# Mutational analysis of an antibody Fv modelled against a NIPSNAP domain

The target is a NIPSNAP domain-containing protein from Xanthobacteraceae.

Target sequence: MIVEERTYILHTYASVNEYLAIYASEGLPVQLEVLGGFLGYFSTEIGVQNQLVHLWGYENLEVRRERRAKLAQQPAWQACLKKIRPMIMTMENRIMIPTAFSPLPGALMHRADPS

Starting Fv (VH and VL, each numbered sequentially): VH: EVQLQESGPSLVKPSQTLSLTCSVTGDSVTRYFWSWIRKFPGNKLEYMGYIDVLGKAKYHPSLKSRISITRDTSKNQHYLQLSSVTTEDTATYYCANLAGKYWGEGTLVTVSA VL: DIVLTQSPATLSVTPGDSVSLSCRASQSISSSLHWYQQKSHESPRLLIKYADERLSGIPSRFSGSGSGTDFTLSINSVETEDFGMYFCQQTYSSPRTFGGGTKLEIK

Predicted complex (target, then binder):
């Protein structure tokens, strides 16, 4: 079991609300189907402005690699990226191991996609 | 565990509006994209449409002039409305999440005079 | 609309036989092909997503393969609980479409 934390910082000229409206309608449905293991998507209220943080669970890194490769092939995802990628200034990620007391959804504990 | 249950009338007259409810238990209706699928006599499945987490719906092009998919977050439910029905709309109607992991039991709706 | 053609329409087998079910797409759908099982009086059950990814809890005797236009669901050593309808579905292009189904029945 792994959790990927992805952190985006949008350009100062970009609207977080506009980004989220496009992503929620056009990108999220594709990612939920292809990736699964969605844990949350957050905007930063206090701290680094225009920052988004989102979390995804996978059984292991090979499953993550395979699913992300399939995601890249989806026409709907490619169309969403053309709209949101120009808004993104930086992207980084972190691969983390959940502790035994992490309150994860049961579907993740059984490698099932809850979405 | 997420569970889905369809409810609504089993008989609808031609030209009326078919209205179905999907009740969601075990999680919030706002955490998933919700779909409606129907199965015609003869085992043909048709994907009718879905509603996203913002409450915006996407529909099958052949149905979009007469279909509405909505939700009520306070009741943890989502809904199908299909207007101007004909006998060709007789089918078993299912609600499901977009990814297809969770399905309701299905409800047979017969359109007959 | 992308048409999915499933063959054969009916497949009669004895428990223990190994079988393959075909789904052919009218155009390339990459790997965006999913397999459902539906037994009498039950809801559809997702077996395989994105051509080859078996869902948690699905027996290992089920496997999927293919990409582009030709896809296969394989069942190694059919068990009595496997009899029923099998549908393929594509999610590559809108509208999402299903195949006509293959009935797996006891010989």
């Amino acid at each position: 079991m792994i959790v990927e934390e992805r952190t985006y910082i949008l350009h100062t000229y970009a609207s977080v609300n506009e980004y989220l409206a496009i992503y929620a309608s056009e990108g999220l449905p594709v990612q939920l189907e292809v990736l699964g293991g969605f844990l949350g998507y957050f905007s930063t209220e206090i701290g680094v402005q225009n920052q988004l943080v989102h979390l995804w669970g996978y059984e292991n890194l090979e499953v993550r690699r395979e699913r992300r490769a399939k995601l890249a092939q989806q026409p709907a995802w490619q169309a969403c990226l053309k709209k949101i990628r120009p808004m993104i200034m930086t992207m980084e990620n972190r691969i983390m191991i959940p502790t035994a007391f992490s309150p994860l959804p049961g579907a993740l504990m059984h490698r099932a996609d809850p979405s | 565990e997420v569970q889905l249950q369809e409810s609504g009338p089993s008989l609808v007259k031609p030209s009326q509006t078919l209205s179905l409810t999907c009740s969601v238990t075990g999680d919030s209706v706002t955490r998933y994209f919700w779909s409606w699928i129907r199965k015609f006599p003869g085992n043909k499945l048709e994907y009718m449409g879905y509603i996203d987490v913002l409450g915006k719906a996407k529909y099958h092009p052949s149905l979009k002039s007469r279909i509405s998919i909505t939700r009520d977050t306070s009741k943890n439910q989502h809904y199908l409305q299909l207007s101007s029905v004909t006998t060709e709309d007789t089918a078993t109607y299912y609600c499901a999440n977009l990814a297809g992991k969770y399905w309701g039991e299905g409800t047979l709706v017969t359109v007959s005079a | 609309d992308i048409v999915l053609t499933q063959s054969p329409a009916t497949l009669s087998v004895t428990p223990g036989d190994s079988v393959s079910l075909s789904c052919r797409a009218s155009q390339s759908i990459s790997s965006s092909l999913h397999w459902y099982q539906q037994k009498s009086h039950e809801s559809p059950r997702l077996l395989i997503k994105y051509a080859d990814e078996r869902l948690s809890g699905i027996p290992s005797r089920f496997s999927g393969s293919g990409s582009g236009t030709d896809f296969t669901l394989s069942i190694n050593s059919v068990e009595t609980e496997d009899f029923g309808m099998y549908f393929c579905q594509q999610t590559y292009s809108s509208p999402r479409t299903f195949g006509g189904g293959t009935k797996l029945e006891i010989k």

All structures and effects on binding described here are computational predictions, not measurements.

## 1. VH Y32N/F33Y

In CDR-H1, VH Tyr32 lies against the target's Pro114 and Ser115, and VH Phe33 against its Leu28, Pro29 and Leu32. Y32N/F33Y is predicted to be strongly beneficial and becomes the current lead.

The Fv repositions, leaving VH Asn32 without a lasting contact. VH Tyr33 retains Pro29 and Leu32 and hydrogen-bonds to the backbone of target Ala24. Adding a polar anchor to a hydrophobic contact plausibly helps, although neither mutation is tested alone.

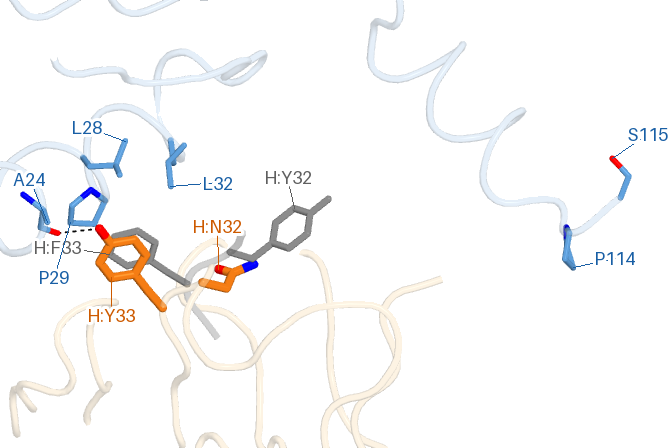
VH Y32N/F33Y with target Ala24, Leu28, Pro29, Leu32, Pro114 and Ser115; old side chains are gray, new ones orange and target residues blue. Throughout, dashed lines are the polar contacts of just the one model drawn; the text goes by what most predictions agree on, which may be fewer bonds.

## 2. VH Y50E

VH Tyr50, in CDR-H2, only grazes target Ser25. With glutamate in its place, the design ranks lower than the current lead.

VH Glu50 finds no consistent partner. Placing an unpaired charge at the interface may cost more than the marginal original contact would suggest.

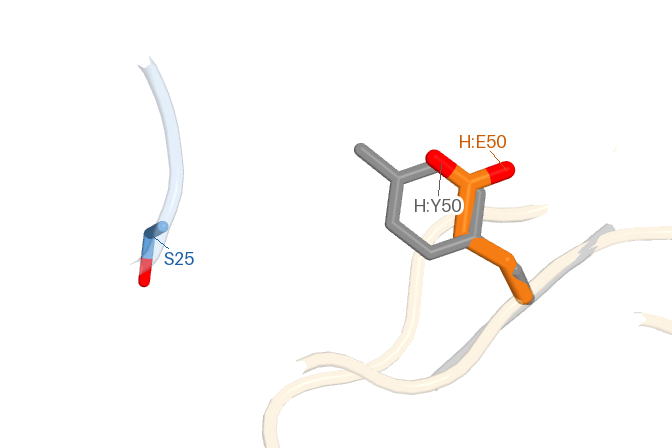
VH Y50E beside target Ser25.

## 3. VL S32R/K49I

VL Ser32, in CDR-L1, hydrogen-bonds to target Gln74, while the framework residue VL Lys49 brushes target Glu33. The pair S32R/K49I is predicted to be severely deleterious.

No reliable binding mode emerges. Arginine may crowd a site suited to serine, and isoleucine removes a positive charge beside Glu33; either could be responsible.

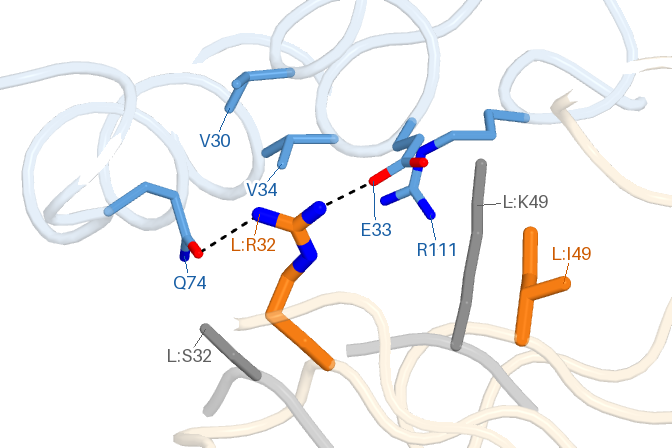
VL S32R/K49I with target Val30, Glu33, Val34, Gln74 and Arg111.

## 4. VH K56N and VL E53D

These mutations alter VH Lys56, which just reaches target Ser25, and VL Glu53, which forms a salt bridge with target Arg67. The design is expected to be a stronger binder, and both are carried forward.

VL Asp53 keeps the bridge with a shorter side chain. VH Asn56 has no persistent contact, but VH Lys58 gains a hydrogen bond to Ser25. That bond or a less flexible salt bridge could account for the gain.

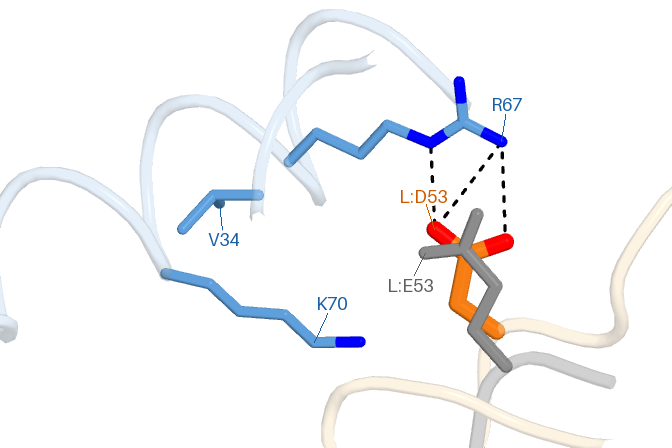
VL E53D with target Val34, Arg67 and Lys70.

## 5. VL L55V/Y92W

VL Leu55 makes no sustained target contact, whereas VL Tyr92, in CDR-L3, rests on target Pro75. Introducing L55V/Y92W gives a design that ranks far lower.

VL Val55 remains unengaged, and VL Trp92 covers target Gln73 as well as Pro75. However, hydrogen bonds from VH Lys58 to Ser25 and from VL Lys49 to the Glu33 backbone disappear. The larger ring may disturb the fit, though the valine could contribute.

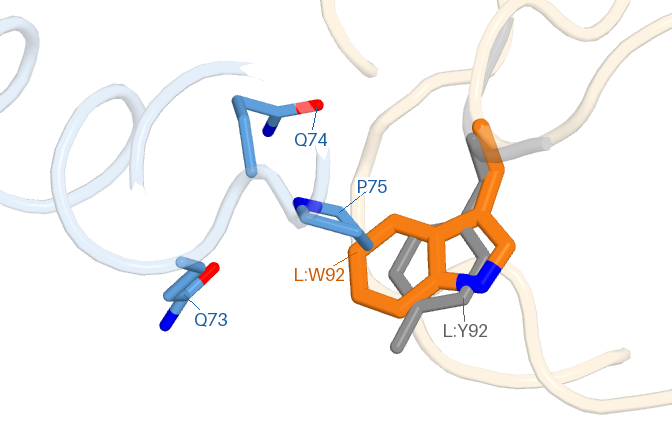
VL Y92W with target Gln73, Gln74 and Pro75.

## 6. VH V53A and VL Y50R

VH Val53 sits at the margin of target Ala24. VL Tyr50, in CDR-L2, contacts target Glu33, Val34, Lys70 and Gln74, with a backbone hydrogen bond to Lys70. Together, V53A and Y50R are expected to yield a much weaker binder.

The complex cannot be modelled with confidence. Losing the extensively engaged ring, and introducing positive charge near Lys70, seems the likelier cause.

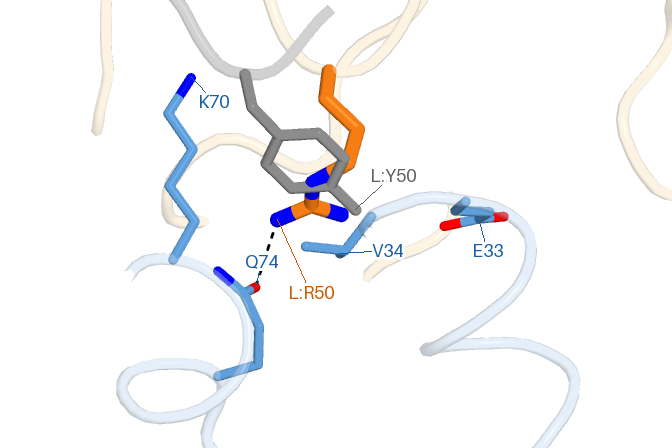
VL Y50R with target Glu33, Val34, Lys70 and Gln74.

## 7. VL L55F

VL Leu55, which has no regular partner on the target, is here replaced by phenylalanine. The mutation is predicted to be neutral and is not retained.

VL Phe55 likewise stays clear of the target, which probably explains the tolerance. A new hydrogen bond from VL Lys49 to the backbone of target Val34 brings no evident advantage.

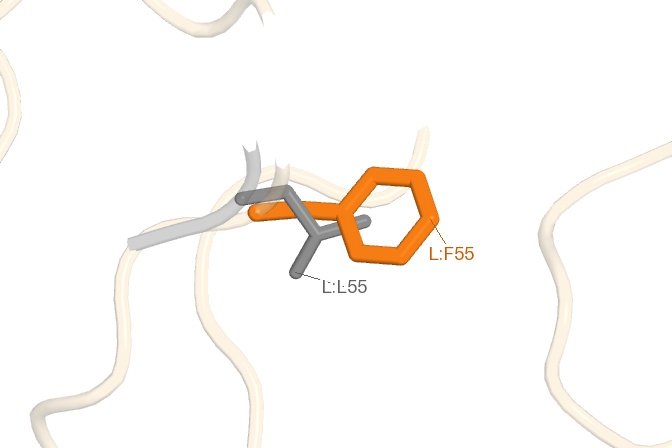
VL L55F, with no target residue near enough to be drawn.

## 8. VL D52Y

VL Asp52 forms a salt bridge with target Lys70. Substituting tyrosine is predicted to be highly deleterious.

VL Tyr52 leans against the lysine, and the Fv moves so that VL Asp53 pairs with Lys70 instead. Hydrogen bonds from VH Asp52 to Ser25 and from VL Lys49 to the Glu33 backbone are lost. This single mutation suggests that a neighbouring acid cannot readily take over the bridge.

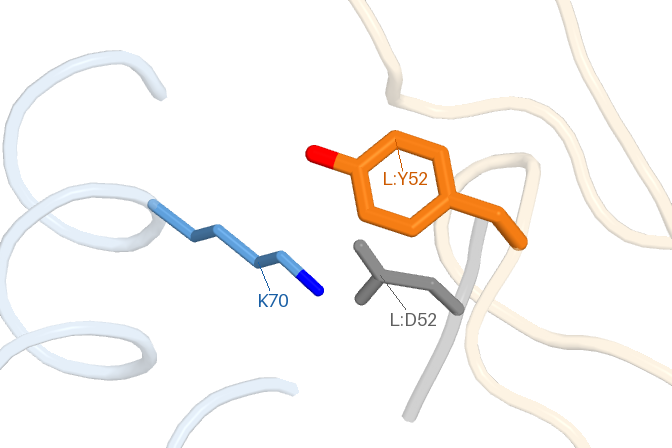
VL D52Y beside target Lys70.

## 9. VL S31N/Y50L

VL Ser31 lightly contacts target Lys70 and Gln73, while VL Tyr50 spans Glu33, Val34, Lys70 and Gln74. With S31N/Y50L, the design ranks far below the current lead.

The binding orientation changes, VL Asn31 disengages, and VL Leu50 reaches only Glu33. A hydrogen bond from VL His34 to Glu33 does not compensate. Leucine apparently lacks the breadth of the aromatic ring, although S31N may share in the loss.

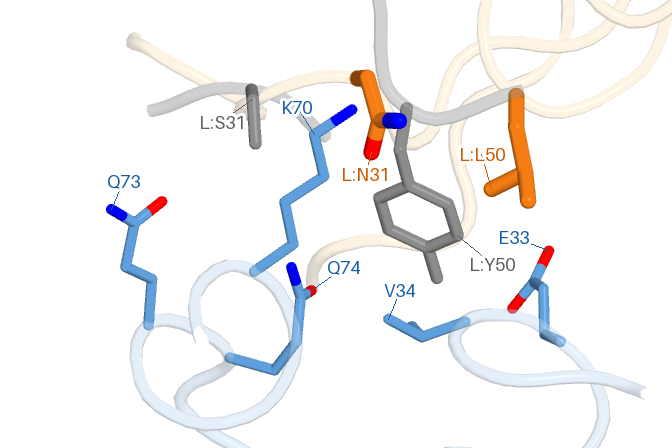
VL S31N/Y50L with target Glu33, Val34, Lys70, Gln73 and Gln74.

## 10. VL Y92S

This mutation exchanges VL Tyr92, which lies over target Pro75, for serine. It is predicted to be beneficial, and the design becomes the current lead.

VL Ser92 still touches Pro75 and adds a main-chain hydrogen bond with target Ala76, probably because the small side chain lets the backbones approach. As the Fv resettles, VH Tyr50 bonds to the Ser25 backbone and VH Lys58 forms a salt bridge with target Glu26. Some contacts are surrendered, including VH Tyr33 with Leu32 and the VH Asp52 hydrogen bond to Ser25.

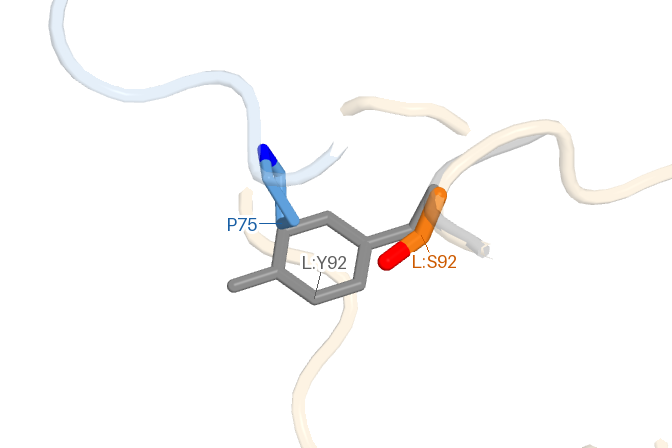
VL Y92S beside target Pro75, with the old binder superimposed on the new pose.

## 11. VH L54M and VL S32Y

VH Leu54 abuts target Ala24, and VL Ser32 hydrogen-bonds to target Gln74, with backbone participation. Combining L54M with S32Y produces a much weaker predicted binder.

The Fv has no dependable placement. As with arginine earlier, a bulky residue at VL 32 may not fit against Gln74, but neither substitution is examined in isolation.

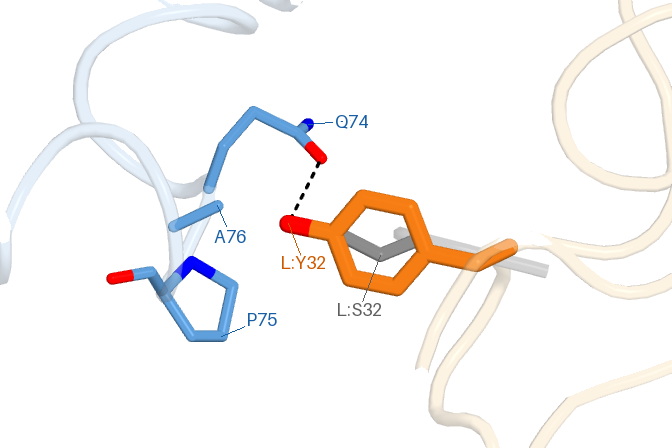
VL S32Y with target Gln74, Pro75 and Ala76.

## 12. VL Y50K/S92I

VL Tyr50 contacts target Glu33, Val34, Lys70 and Gln74, and VL Ser92 holds Pro75 and Ala76. The Y50K/S92I design ranks far lower.

Its docking is too uncertain to assign contacts. Lysine lacks the ring's flat surface, and branched isoleucine could obstruct the backbone approach to Ala76.

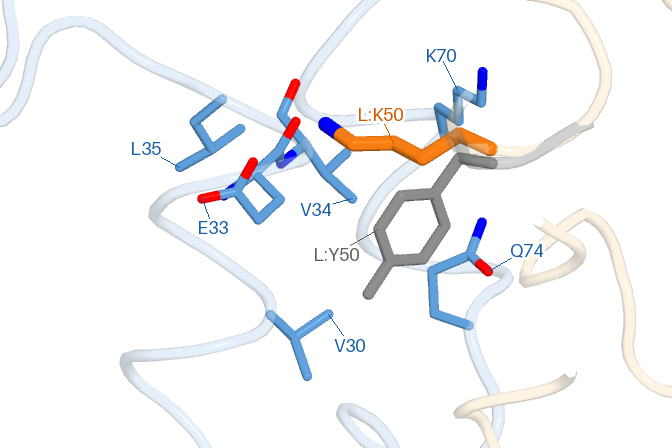
VL Y50K, superimposed on the earlier design's pose, with target Val30, Glu33, Val34, Leu35, Lys70 and Gln74.

## 13. VL K49R/S92L

In the current lead, VL Lys49 lies along target Glu33, forming a salt bridge and a hydrogen bond to its backbone; VL Ser92 engages Pro75 and Ala76. K49R/S92L is predicted to be strongly deleterious.

No convincing complex results. Arginine preserves the charge but may not reproduce the lysine's geometry, and leucine at VL 92 could explain the loss by itself.

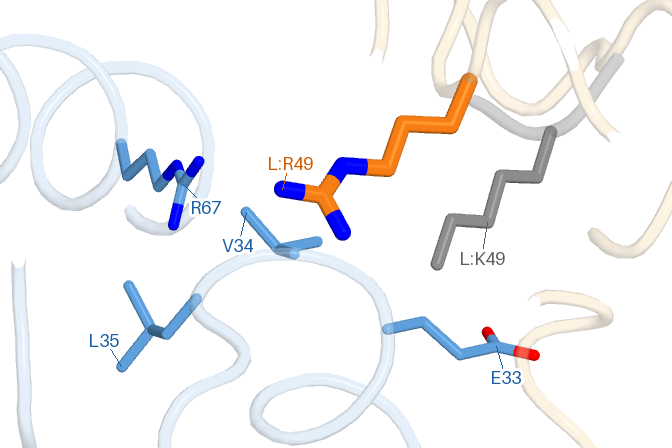
VL K49R with target Glu33, Val34, Leu35 and Arg67.

## 14. VL I29G/K49G

Glycine replaces both VL Ile29, at the edge of target Pro75, and VL Lys49, the partner of target Glu33. The expected result is a far weaker binder.

VL Gly29 remains near Pro75, while VL Gly49 only skims target Arg111. VL Tyr50 gains a hydrogen bond to Glu33, but the bond between VL Ser92 and Ala76 breaks. The missing lysine and a looser CDR-L1 are both plausible causes.

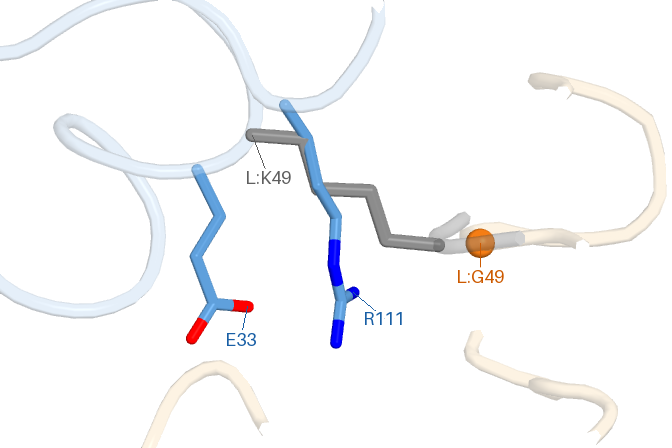
VL K49G with target Glu33 and Arg111.

## 15. VH D52S and VL S31G

VH Asp52 sits against target Ser25, and VL Ser31 now hydrogen-bonds to target Gln74. Shortening both, through D52S and S31G, gives a design that ranks much lower.

VH Ser52 keeps only glancing contact with Ala24 and Ser25, as does VL Gly31 with Gln74. Loosening both chains' hold at once probably underlies the decline.

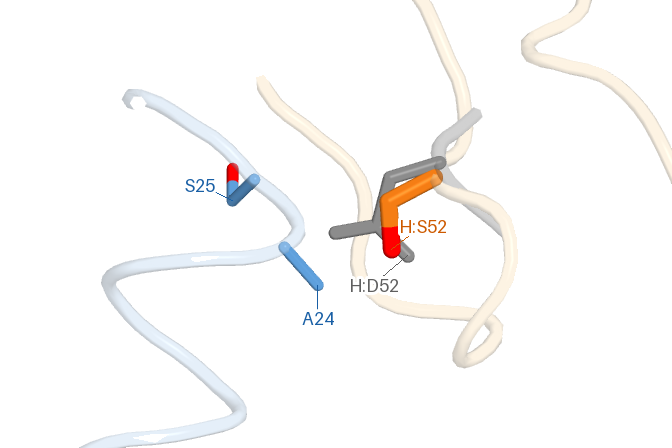
VH D52S with target Ala24 and Ser25.

## 16. VL S92K

VL Ser92, which contacts target Pro75 and bonds to the Ala76 backbone, is changed to lysine. The predicted effect is severely deleterious.

The model offers no trustworthy arrangement of the complex. A long, charged side chain seems ill suited to this close, uncharged contact. Size alone is an incomplete explanation, since tyrosine is accommodated in a different pose.

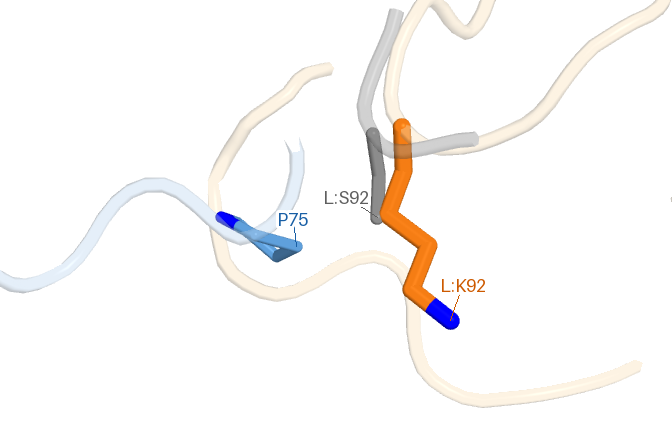
VL S92K beside target Pro75.

## The best design and the target's preferences

Design 10 is the best overall, carrying VH Y32N/F33Y/K56N and VL E53D/Y92S. It ranks far higher than the starting Fv, and its interface is predicted with confidence.

Final sequence: VH: EVQLQESGPSLVKPSQTLSLTCSVTGDSVTRNYWSWIRKFPGNKLEYMGYIDVLGNAKYHPSLKSRISITRDTSKNQHYLQLSSVTTEDTATYYCANLAGKYWGEGTLVTVSA VL: DIVLTQSPATLSVTPGDSVSLSCRASQSISSSLHWYQQKSHESPRLLIKYADDRLSGIPSRFSGSGSGTDFTLSINSVETEDFGMYFCQQTSSSPRTFGGGTKLEIK

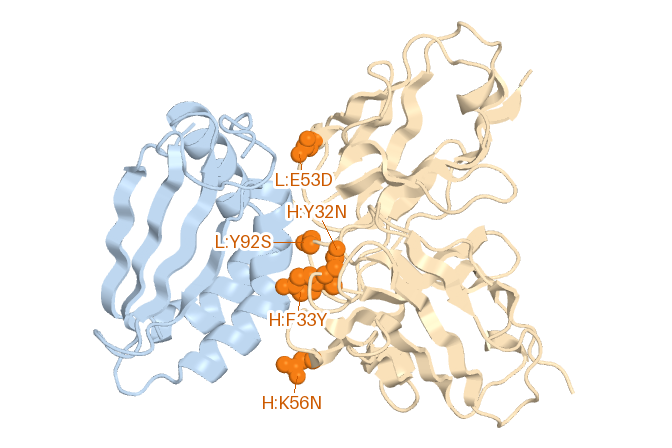
The final complex, with the target pale blue, the binder pale orange and side chains differing from the start as orange spheres.

Along the target helix from Ala24 to Val34, the predictions favor nonpolar contact supported by polar anchors. VH Tyr33, Leu54 and Leu98 cover Ala24 and Pro29, while VH Tyr33 and Tyr50 hydrogen-bond to the target backbone and VH Asp52 meets Ser25. Charges are best matched: VH Lys58 with Glu26, VL Lys49 with Glu33, and VL Asp52 with Lys70. The broad ring of VL Tyr50 links Glu33 and Val34 to Lys70 and Gln74. Around target Gln73 to Ala76, small polar residues are preferred, namely serines at VL 30, 31, 32 and 92.

The predictions argue most directly against glutamate at VH 50, tyrosine in place of the acid at VL 52, and lysine at VL 92. Evidence from paired mutations, which is less specific, also discourages replacing VL Lys49 or Tyr50, enlarging VL Ser32, and placing tryptophan, leucine or isoleucine at VL 92.